# Fitting an antibody to the helix, strand and loops of a PaaI family thioesterase

A surface that mixes nonpolar side chains with exposed backbone poses an awkward chemical problem: a binder has to cover the greasy parts while replacing the hydrogen bonds that nearby polar groups made with water. The target here, a PaaI family thioesterase from Planctomycetota, offered such a surface, formed by the end of a helix, a strand and its turn, and proline-rich loops. All structures and outcomes described were computed, and none was tested experimentally.

Target sequence: MTAESTPNNPPPQRDWAQNRFATLLHLPPLEMRDGGARMEFVVEEIHLRPGGVVHGGVFATVLDTVTGYVGYIVGPPNHEVLTMQLNVNMTSTAKLGDRLIATAKALHSGRRTAVVHGELRRDDGKLLATGSATLFYVKGEISS

Starting antibody Fv: VH: EVQLVESGGGLVKPGGSLKLSCAASGFDFDLYNFSWVRQTPEKRLEWVAMIQDDGSTTYYPDSVKGRFTISRDNAKNTLYLQMSSLRSEDTAMYYCARIRRAYAFDYWGQGTLVTVSA VL: DIQMTQSPASQSASLGESVTITCLASQTVNNNIAWYQQKPGKSPQLLIYAAAFLKDGVPSRFSGSGSGTKFSFKISSLQAEDFVSYYCQQFYNNSLTFGGGTKLEIK

Computed backbone of the complex, before any changes:
């Protein structure tokens, strides 16, 4: 009886709630626009460092998230993506209530690696940070 | 160049069987998941089977579950669809399609016609 | 299953114009939307995946956008070869369904 047994419909997609670090930081799901990934969020108290500006680690987390997702989407199927390097240049600060927009687009995607560029801007267009991610593909979990 | 070429379609009576084949070339076949997708005479597109890159897991919609079996031979770069207990509503153009990330079908064959008629 | 309502079913337009085709999902489908072009007598061909990513080699006059339940596909500066049929497709939560299609006709 096992030879004719078939599984369910196509495997379920993972949802945003499984990204527990992003959820801890109250980061919303990504949107797809302009051939890339986009995340828009409003700065909350949990994002602040002493002195009332956004912690640089939040900028790094947001940029890692958008660049990693783009690298995942453009990469080969049946592979996980791992960040091998993330370079973040922080050019301005942000404060409580600011609306921030992170975007990412792939610069290169090969069989084993990808290079993805990211930017973080305030909603008026002011650049707050740039990111450059080098990502590595490993054979592993397939999207479910 | 990625190529997918289907074969094995034809005319069959209700309750009959057919086995479709899809020959793949121009890429590393064993790196990809594959699907069969059909297009009805009314031009509606329907997914009918999916198989993972190593053949370990297969998936079907309820409309064909138990009647269709997708399989692959990675040594021959070939995808198969065994169809049985065919019904008139199975009449369609059957396409072999390669699955990319995000479950889009990035390459399709030319299709093979299956007609189920008394 | 998640229903995909594609509109319009047909659309007339002139060369050089822009058109927008819409797909509405009966529930959220995240960003797992693809758009296909199908010329008469040919198989479908992928244009856009993951809602907004162009497949390599697809001209930049094609674009996609949206999230959740509403997704748009736009062709800017229509060319003669663009007057064919288009389909959306979603995959989310064990459901893979296509829209009903849009036939684009030259005025």
């Amino acid at each position: 009886m096992t030879a004719e047994s078939t599984p369910n419909n196509p495997p379920p997609q993972r949802d945003w709630a499984q990204n527990r670090f992003a959820t801890l930081l109250h980061l919303p799901p990504l949107e797809m626009r302009d051939g890339g990934a986009r995340m828009e969020f409003v700065v909350e108290e949990i994002h602040l460092r002493p002195g009332g500006v956004v912690h640089g680690g939040v900028f790094a987390t947001v940029l890692d998230t958008v660049t990693g997702y783009v690298g995942y989407i453009v990469g080969p199927p049946n592979h996980e993506v791992l960040t091998m390097q993330l370079n973040v240049n922080m050019t301005s600060t942000a404060k409580l209530g600011d609306r921030l927009i992170a975007t990412a687009k792939a610069l290169h995607s090969g069989r084993r690696t990808a290079v993805v560029h990211g930017e973080l801007r305030r909603d008026d267009g002011k650049l707050l940070a740039t990111g450059s991610a080098t990502l590595f593909y490993v054979k592993g979990e397939i999207s479910s | 160049e990625v190529q997918l070429v289907e074969s094995g379609g034809g005319l069959v009576k209700p309750g009959g069987s057919l086995k479709l084949s899809c020959a793949a070339s121009g890429f590393d076949f064993d790196l990809y998941n594959f699907s069969w997708v059909r297009q009805t005479p009314e031009k509606r597109l329907e997914w009918v089977a999916m198989i993972q890159d190593d053949g370990s897991t297969t998936y079907y919609p309820d409309s064909v579950k138990g009647r269709f079996t997708i399989s692959r031979d990675n040594a021959k770069n070939t995808l198969y669809l065994q169809m049985s207990s065919l019904r008139s509503e199975d009449t369609a153009m059957y396409y072999c399609a390669r699955i990319r990330r995000a479950y889009a079908f990035d390459y399709w064959g030319q299709g093979t016609l299956v007609t189920v008629s008394a | 299953d998640i229903q995909m309502t594609q509109s319009p079913a047909s659309q007339s337009a002139s060369l050089g114009e822009s058109v927008t085709i819409t797909c509405l999902a009966s529930q959220t489908v995240n960003n797992n939307i693809a758009w296909y072009q199908q010329k008469p007598g040919k198989s479908p061909q992928l244009l856009i995946y993951a809602a907004a990513f162009l497949k390599d080699g697809v001209p930049s006059r094609f674009s996609g956008s949206g999230s959740g339940t509403k997704f748009s596909f736009k062709i800017s500066s229509l060319q003669a070869e663009d007057f064919v049929s288009y389909y959306c497709q979603q995959f989310y939560n064990n459901s893979l369904t296509f829209g009903g299609g849009t036939k684009l006709e030259i005025k």

Numbering is sequential along each chain and follows no antibody scheme. Binder residues are labelled heavy-chain or light-chain, and all others belong to the target.

In the starting model, light-chain CDR-L2 lay across target M32 and I73. Heavy-chain R100 and R101 hydrogen-bonded to the backbone around the helix end, while heavy-chain N33 and D53 met target N78. Aromatic residues from both chains rested against the N-terminal loop around P10.

## 1. Light-chain A52P

Modelled with the target, the light-chain A52P variant appeared to bind more weakly than the start, which remained the working design. Like alanine, the proline lay against M32 and R33 and made a backbone hydrogen bond with G35. Farther away, heavy-chain L31 lost its backbone bond to N78, and a few new packing contacts formed. Proline's rigidity may have suited CDR-L2 poorly, but the local contacts did not explain the result.

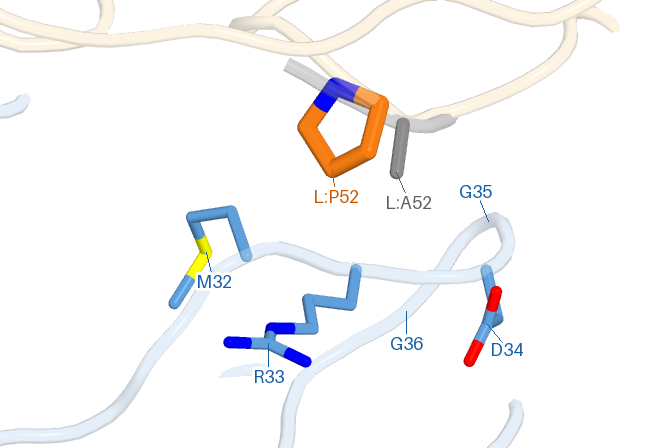
Light-chain A52P beside target M32, R33 and G35, with the old side chain gray, the new one orange and target residues blue. Dashes in these pictures mark polar contacts in a single prediction; some don't hold up in repeat predictions, and the text doesn't count them.

## 2. Light-chain N30Y

Carrying light-chain N30Y, the antibody was essentially unchanged in predicted binding, and the substitution was not kept. Neither asparagine nor tyrosine made a lasting contact from this CDR-L1 position, so the ring apparently had little to contribute in this setting.

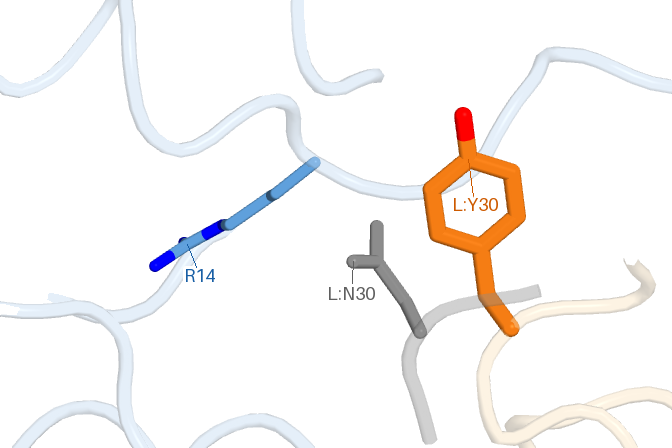
Light-chain N30Y, shown with target R14.

## 3. Heavy-chain D53T/Y59T and light-chain F53S/F91W

After heavy-chain D53T/Y59T and light-chain F53S/F91W, the prediction was a large loss of affinity, so the start was retained. The variant could not be placed reliably on the target, leaving only the old contacts as a guide. Heavy-chain D53 had bonded to N78 and formed a salt bridge with K139, while heavy-chain Y59 and light-chain F91 had lined the N-terminal loop. Light-chain F53 had covered a nonpolar patch including M32, I73 and V74. Serine would cover that patch poorly, although any of the substitutions could have contributed.

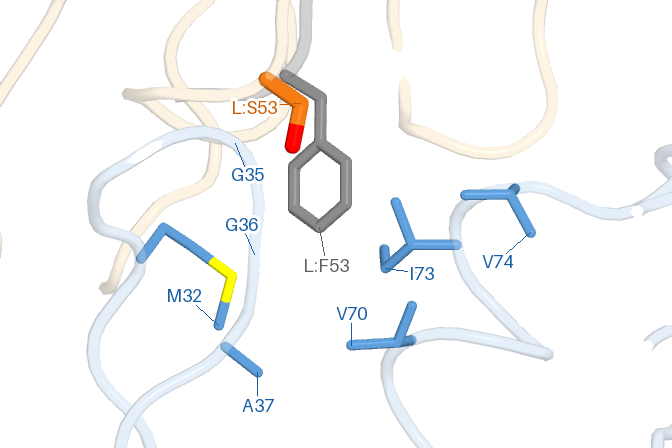
Light-chain F53S, with the variant laid onto the earlier pose, near target M32, V70, I73 and V74.

## 4. Light-chain N31Y

The light-chain N31Y variant appeared in the model to be a far stronger binder, and it became the working design. In CDR-L1, asparagine had touched M32 and hydrogen-bonded to the backbone of L30. Tyrosine gave up that bond and spanned M32 and I73, linking strand and helix. Burying these nonpolar side chains under a broad ring probably outweighed both the lost bond and some lost contacts with N9 and P11.

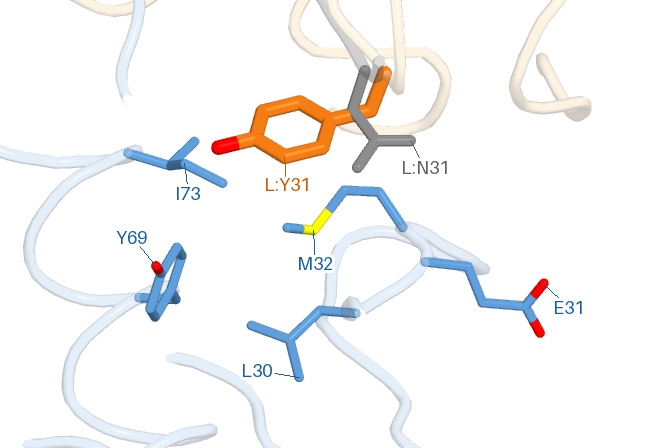
Light-chain N31Y among target L30, M32, Y69 and I73.

## 5. Heavy-chain R101K/A102M and light-chain N30Y/A52S

With heavy-chain R101K/A102M and light-chain N30Y/A52S, predicted binding improved on design 4, and the whole set was carried forward. In CDR-H3, lysine preserved arginine's hydrogen bonds to the backbone of Y72, P76 and H79, lost the bond to the Y72 side chain, and added packing against P77. Next door, methionine reached Y72 and I73, where alanine had made no lasting contact.

Light-chain S52 added hydrogen bonds to the backbone from M32 through G35, a turn that plausibly suits a small hydroxyl group. Light-chain Y30, neutral on its own in design 2, now rested on P29. Because the substitutions arrived together, none could be given the credit.

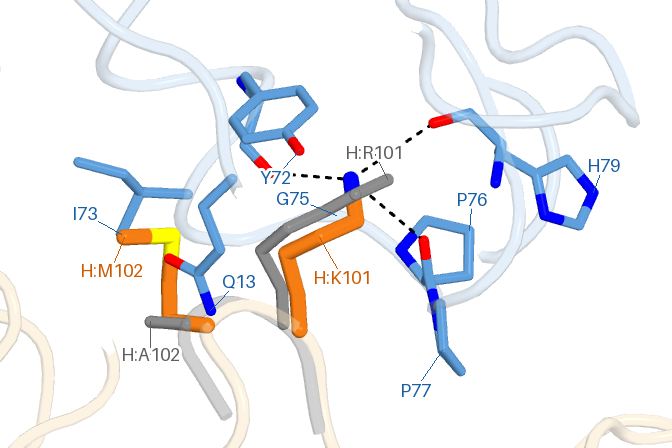
Heavy-chain R101K/A102M beside target Y72, I73, P76, P77 and H79.

## 6. Heavy-chain Y59F

After heavy-chain Y59F, expected affinity was about level with that of design 5, which stayed the working design. Phenylalanine lay along N9, P10 and P11 just as tyrosine had, although light-chain N94 lost its packing against N9. The hydroxyl at this CDR-H2 position therefore seemed dispensable.

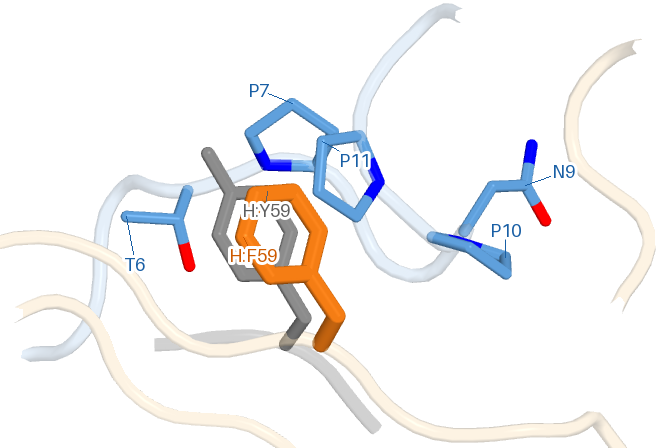
Heavy-chain Y59F alongside target N9, P10 and P11.

## 7. Heavy-chain L31I/D53Y/Y103G and light-chain Y30G

The variant with heavy-chain L31I/D53Y/Y103G and light-chain Y30G was modelled to bind about as well as the working design, and was not adopted. Heavy-chain Y53 leaned on N78 but gave up aspartate's hydrogen bond and its salt bridge to K139. The glycines removed packing against P11, Q13 and P29, and the pose shifted. Meanwhile, heavy-chain I31 met H79 and K139 and made a backbone bond to N78, where leucine had only grazed the loop. Either gains offset losses, or the lost contacts were worth little.

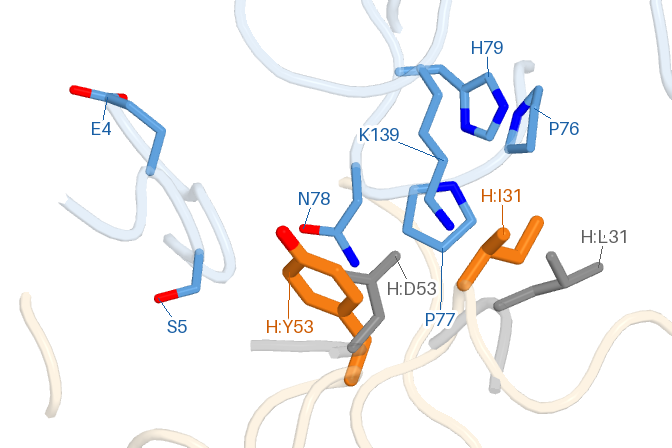
Heavy-chain L31I/D53Y near target P77, N78, H79 and K139.

## 8. Heavy-chain Y103G

Carrying heavy-chain Y103G alone, the antibody was about unchanged in computed binding, and the working design stood. Removing this CDR-H3 ring ended its contacts with P11 and Q13. The pose shifted, taking heavy-chain W47 and Y59 off P10, while light-chain Y92 gained a hydrogen bond to R14. This tolerance suggested that the exact grip on the N-terminal loop mattered little, perhaps because that loop is flexible.

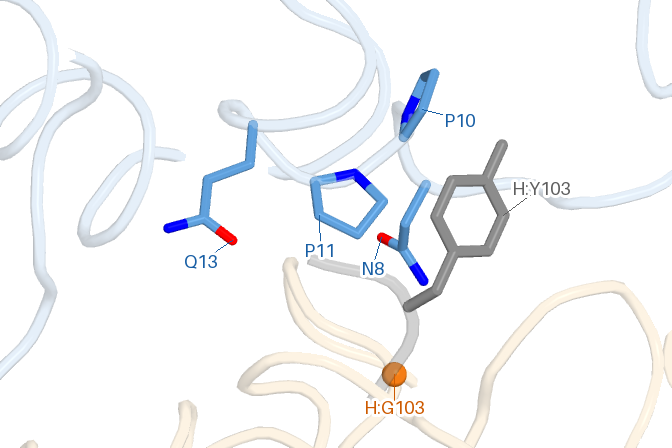
Heavy-chain Y103G beside target P10, P11 and Q13.

## 9. Heavy-chain N33D

Heavy-chain N33D brought a predicted loss of affinity and was dropped. Like asparagine, the aspartate in CDR-H1 hydrogen-bonded to N78. Elsewhere, heavy-chain M102 lost contact with Y72, light-chain Y30 with P29, and light-chain A50 with I73. A carboxylate is costly to remove from water, and a neutral partner may not have repaid that cost.

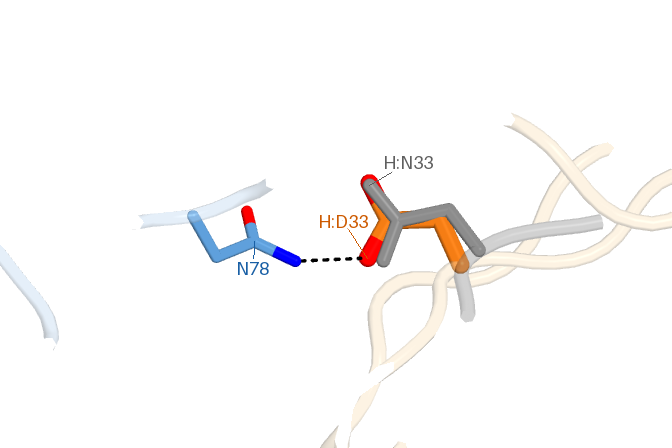
Heavy-chain N33D next to target N78.

## 10. Heavy-chain L31V/Y103I and light-chain Y30A/S52K

In the model, the variant with heavy-chain L31V/Y103I and light-chain Y30A/S52K looked a far weaker binder, and it was set aside. Light-chain K52 kept none of serine's bonds to the turn, and light-chain A30 no longer reached P29. In the shifted pose, heavy-chain V31 met P76 and R111, heavy-chain I103 met P10, and heavy-chain D30 formed a salt bridge with R111. Lysine may have been too long to fit against the turn, though its effect was not isolated.

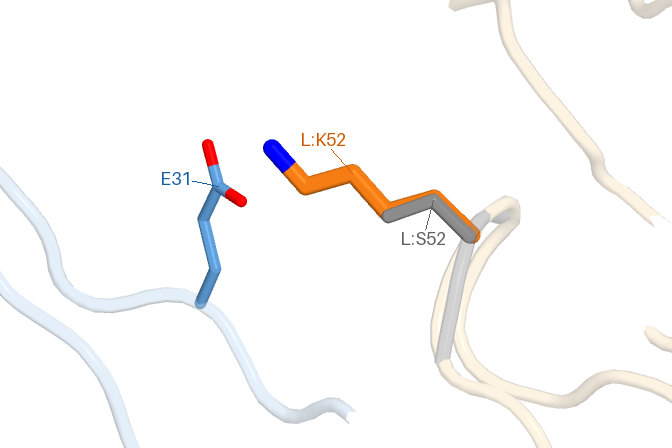
Light-chain S52K near target E31, with the old binder laid onto the new pose.

## 11. Heavy-chain D28G/D53Q/Y103T and light-chain Y31L

With heavy-chain D28G/D53Q/Y103T and light-chain Y31L, predicted binding was severely impaired, and the working design was kept. No dependable pose emerged. Heavy-chain D28 had made no lasting contact, and heavy-chain D53 and Y103 had been replaced without net cost in design 7. Suspicion thus fell on losing the light-chain Y31 ring over M32 and I73, although these particular heavy-chain replacements were never tested separately.

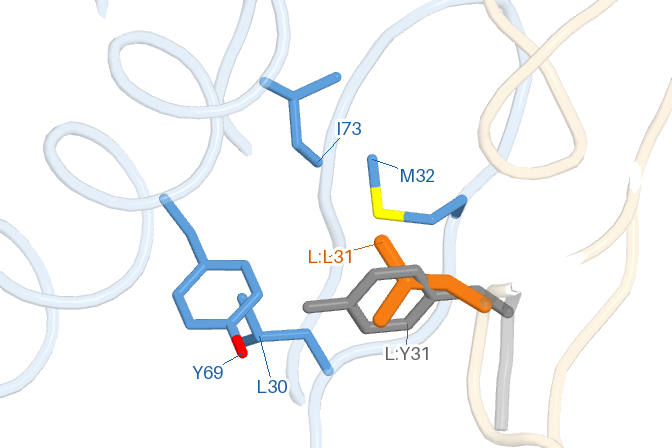
Light-chain Y31L with target L30, M32, Y69 and I73.

## 12. Heavy-chain L31F/R100H and light-chain F53P/F91Y

After heavy-chain L31F/R100H and light-chain F53P/F91Y, computed affinity fell far below that of the working design, and the set was discarded. Light-chain P53 touched only M32, leaving the rest of phenylalanine's patch. Heavy-chain H100 lost arginine's bond to the I73 backbone, and heavy-chain K101 slipped from Y72 and I73 toward V74. Heavy-chain F31 met P76 and R111, while light-chain Y91 exchanged packing for a backbone bond to Q13. A loosened hold on the helix end was a likely cause, but no single substitution could be blamed.

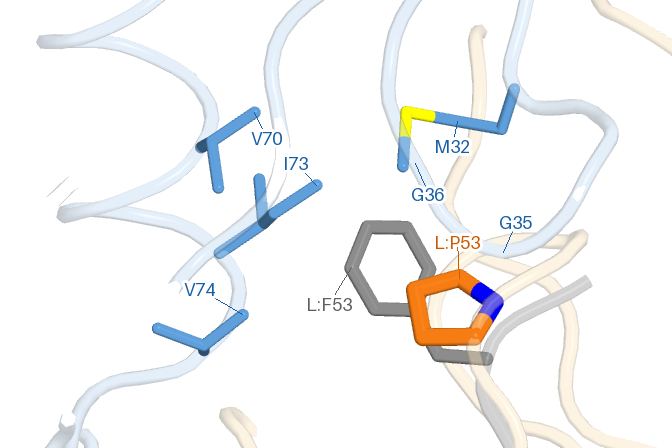
Light-chain F53P near target M32, G35, I73 and V74.

## 13. Heavy-chain I99Q

The heavy-chain I99Q variant was modelled as a weaker binder and was not retained. Both side chains only brushed P77, so direct contact explained little. However, heavy-chain M102 lost Y72, heavy-chain W47 lost P10, and light-chain Y30 lost P29. Isoleucine may have supported the shape of CDR-H3 in a way that polar glutamine could not.

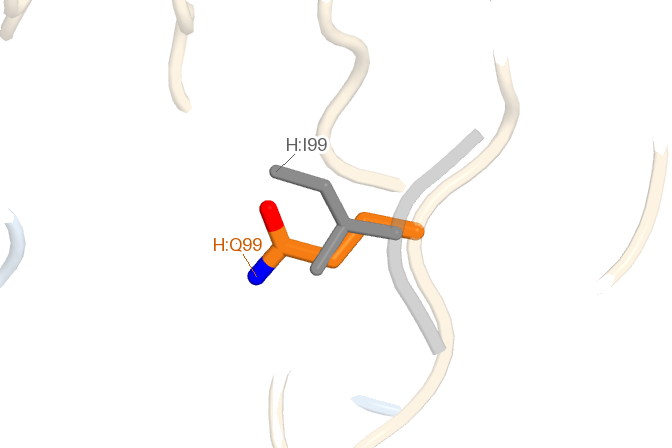
Heavy-chain I99Q, with no target residue near enough to be drawn.

## 14. Heavy-chain D28E/Q52S/Y59T/K101L

Carrying heavy-chain D28E/Q52S/Y59T/K101L, the antibody was greatly impaired in predicted binding, and the substitutions were rejected. Heavy-chain L101 still lay against Y72, I73 and P77, but its side chain could not donate lysine's hydrogen bonds. Heavy-chain T59 left the N-terminal loop, heavy-chain S52 remained marginal, and the pose shifted. A new salt bridge from heavy-chain E28 to R111 did not compensate. Leaving backbone carbonyls without a donor was a plausible cost, though it could not be separated from the other changes.

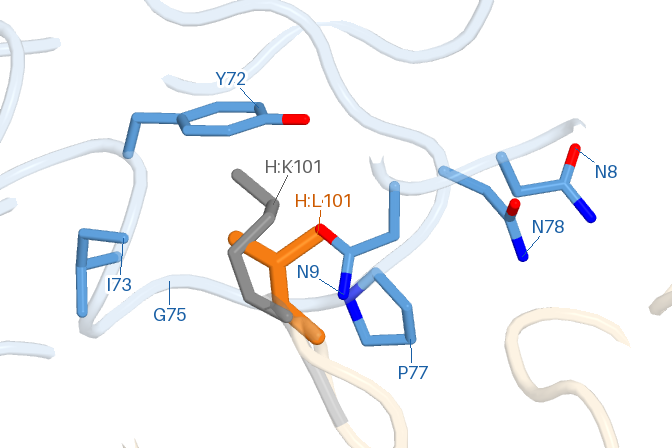
Heavy-chain K101L beside target Y72, I73, P77 and N78.

## The final design and what the target favored

Design 5 was the best overall, with a confidently modelled interface and far better predicted binding than the start. It carried heavy-chain R101K/A102M and light-chain N30Y/N31Y/A52S.

Final sequence: VH: EVQLVESGGGLVKPGGSLKLSCAASGFDFDLYNFSWVRQTPEKRLEWVAMIQDDGSTTYYPDSVKGRFTISRDNAKNTLYLQMSSLRSEDTAMYYCARIRKMYAFDYWGQGTLVTVSA VL: DIQMTQSPASQSASLGESVTITCLASQTVYYNIAWYQQKPGKSPQLLIYAASFLKDGVPSRFSGSGSGTKFSFKISSLQAEDFVSYYCQQFYNNSLTFGGGTKLEIK

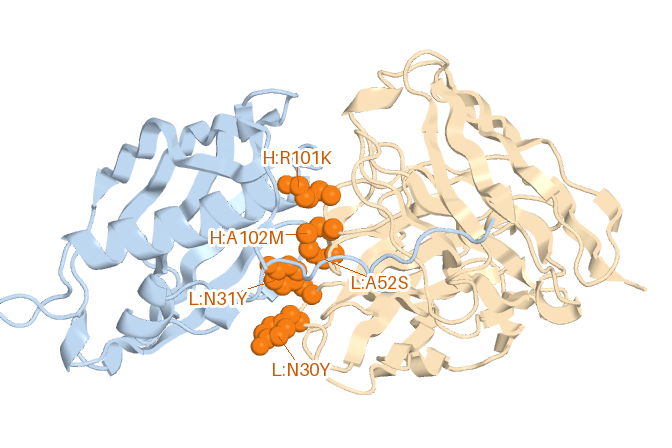
The whole final complex, with the target pale blue, the binder pale orange and side chains that differ from the start as orange spheres.

Above all, the predictions favored aromatic cover over target M32 and I73. Tyrosine at light-chain 31 was the only improvement traced to a single substitution. Combined changes also pointed to phenylalanine at light-chain 53 over that patch, and to methionine at heavy-chain 102 against Y72 and I73.

Around this core, they favored hydrogen-bond donors facing exposed backbone: arginine at heavy-chain 100, lysine or arginine at heavy-chain 101, and a small serine at light-chain 52, again on evidence from combinations. Single substitutions supported neutral asparagine at heavy-chain 33 and nonpolar isoleucine at heavy-chain 99. The heavy-chain Y59 hydroxyl and the heavy-chain Y103 ring appeared expendable.

The predictions argued against proline at light-chain 52, aspartate at heavy-chain 33 and glutamine at heavy-chain 99. Less directly, they disfavored lysine at light-chain 52, removing the rings at light-chain 31 and 53, and giving up the hydrogen bonds at the helix end.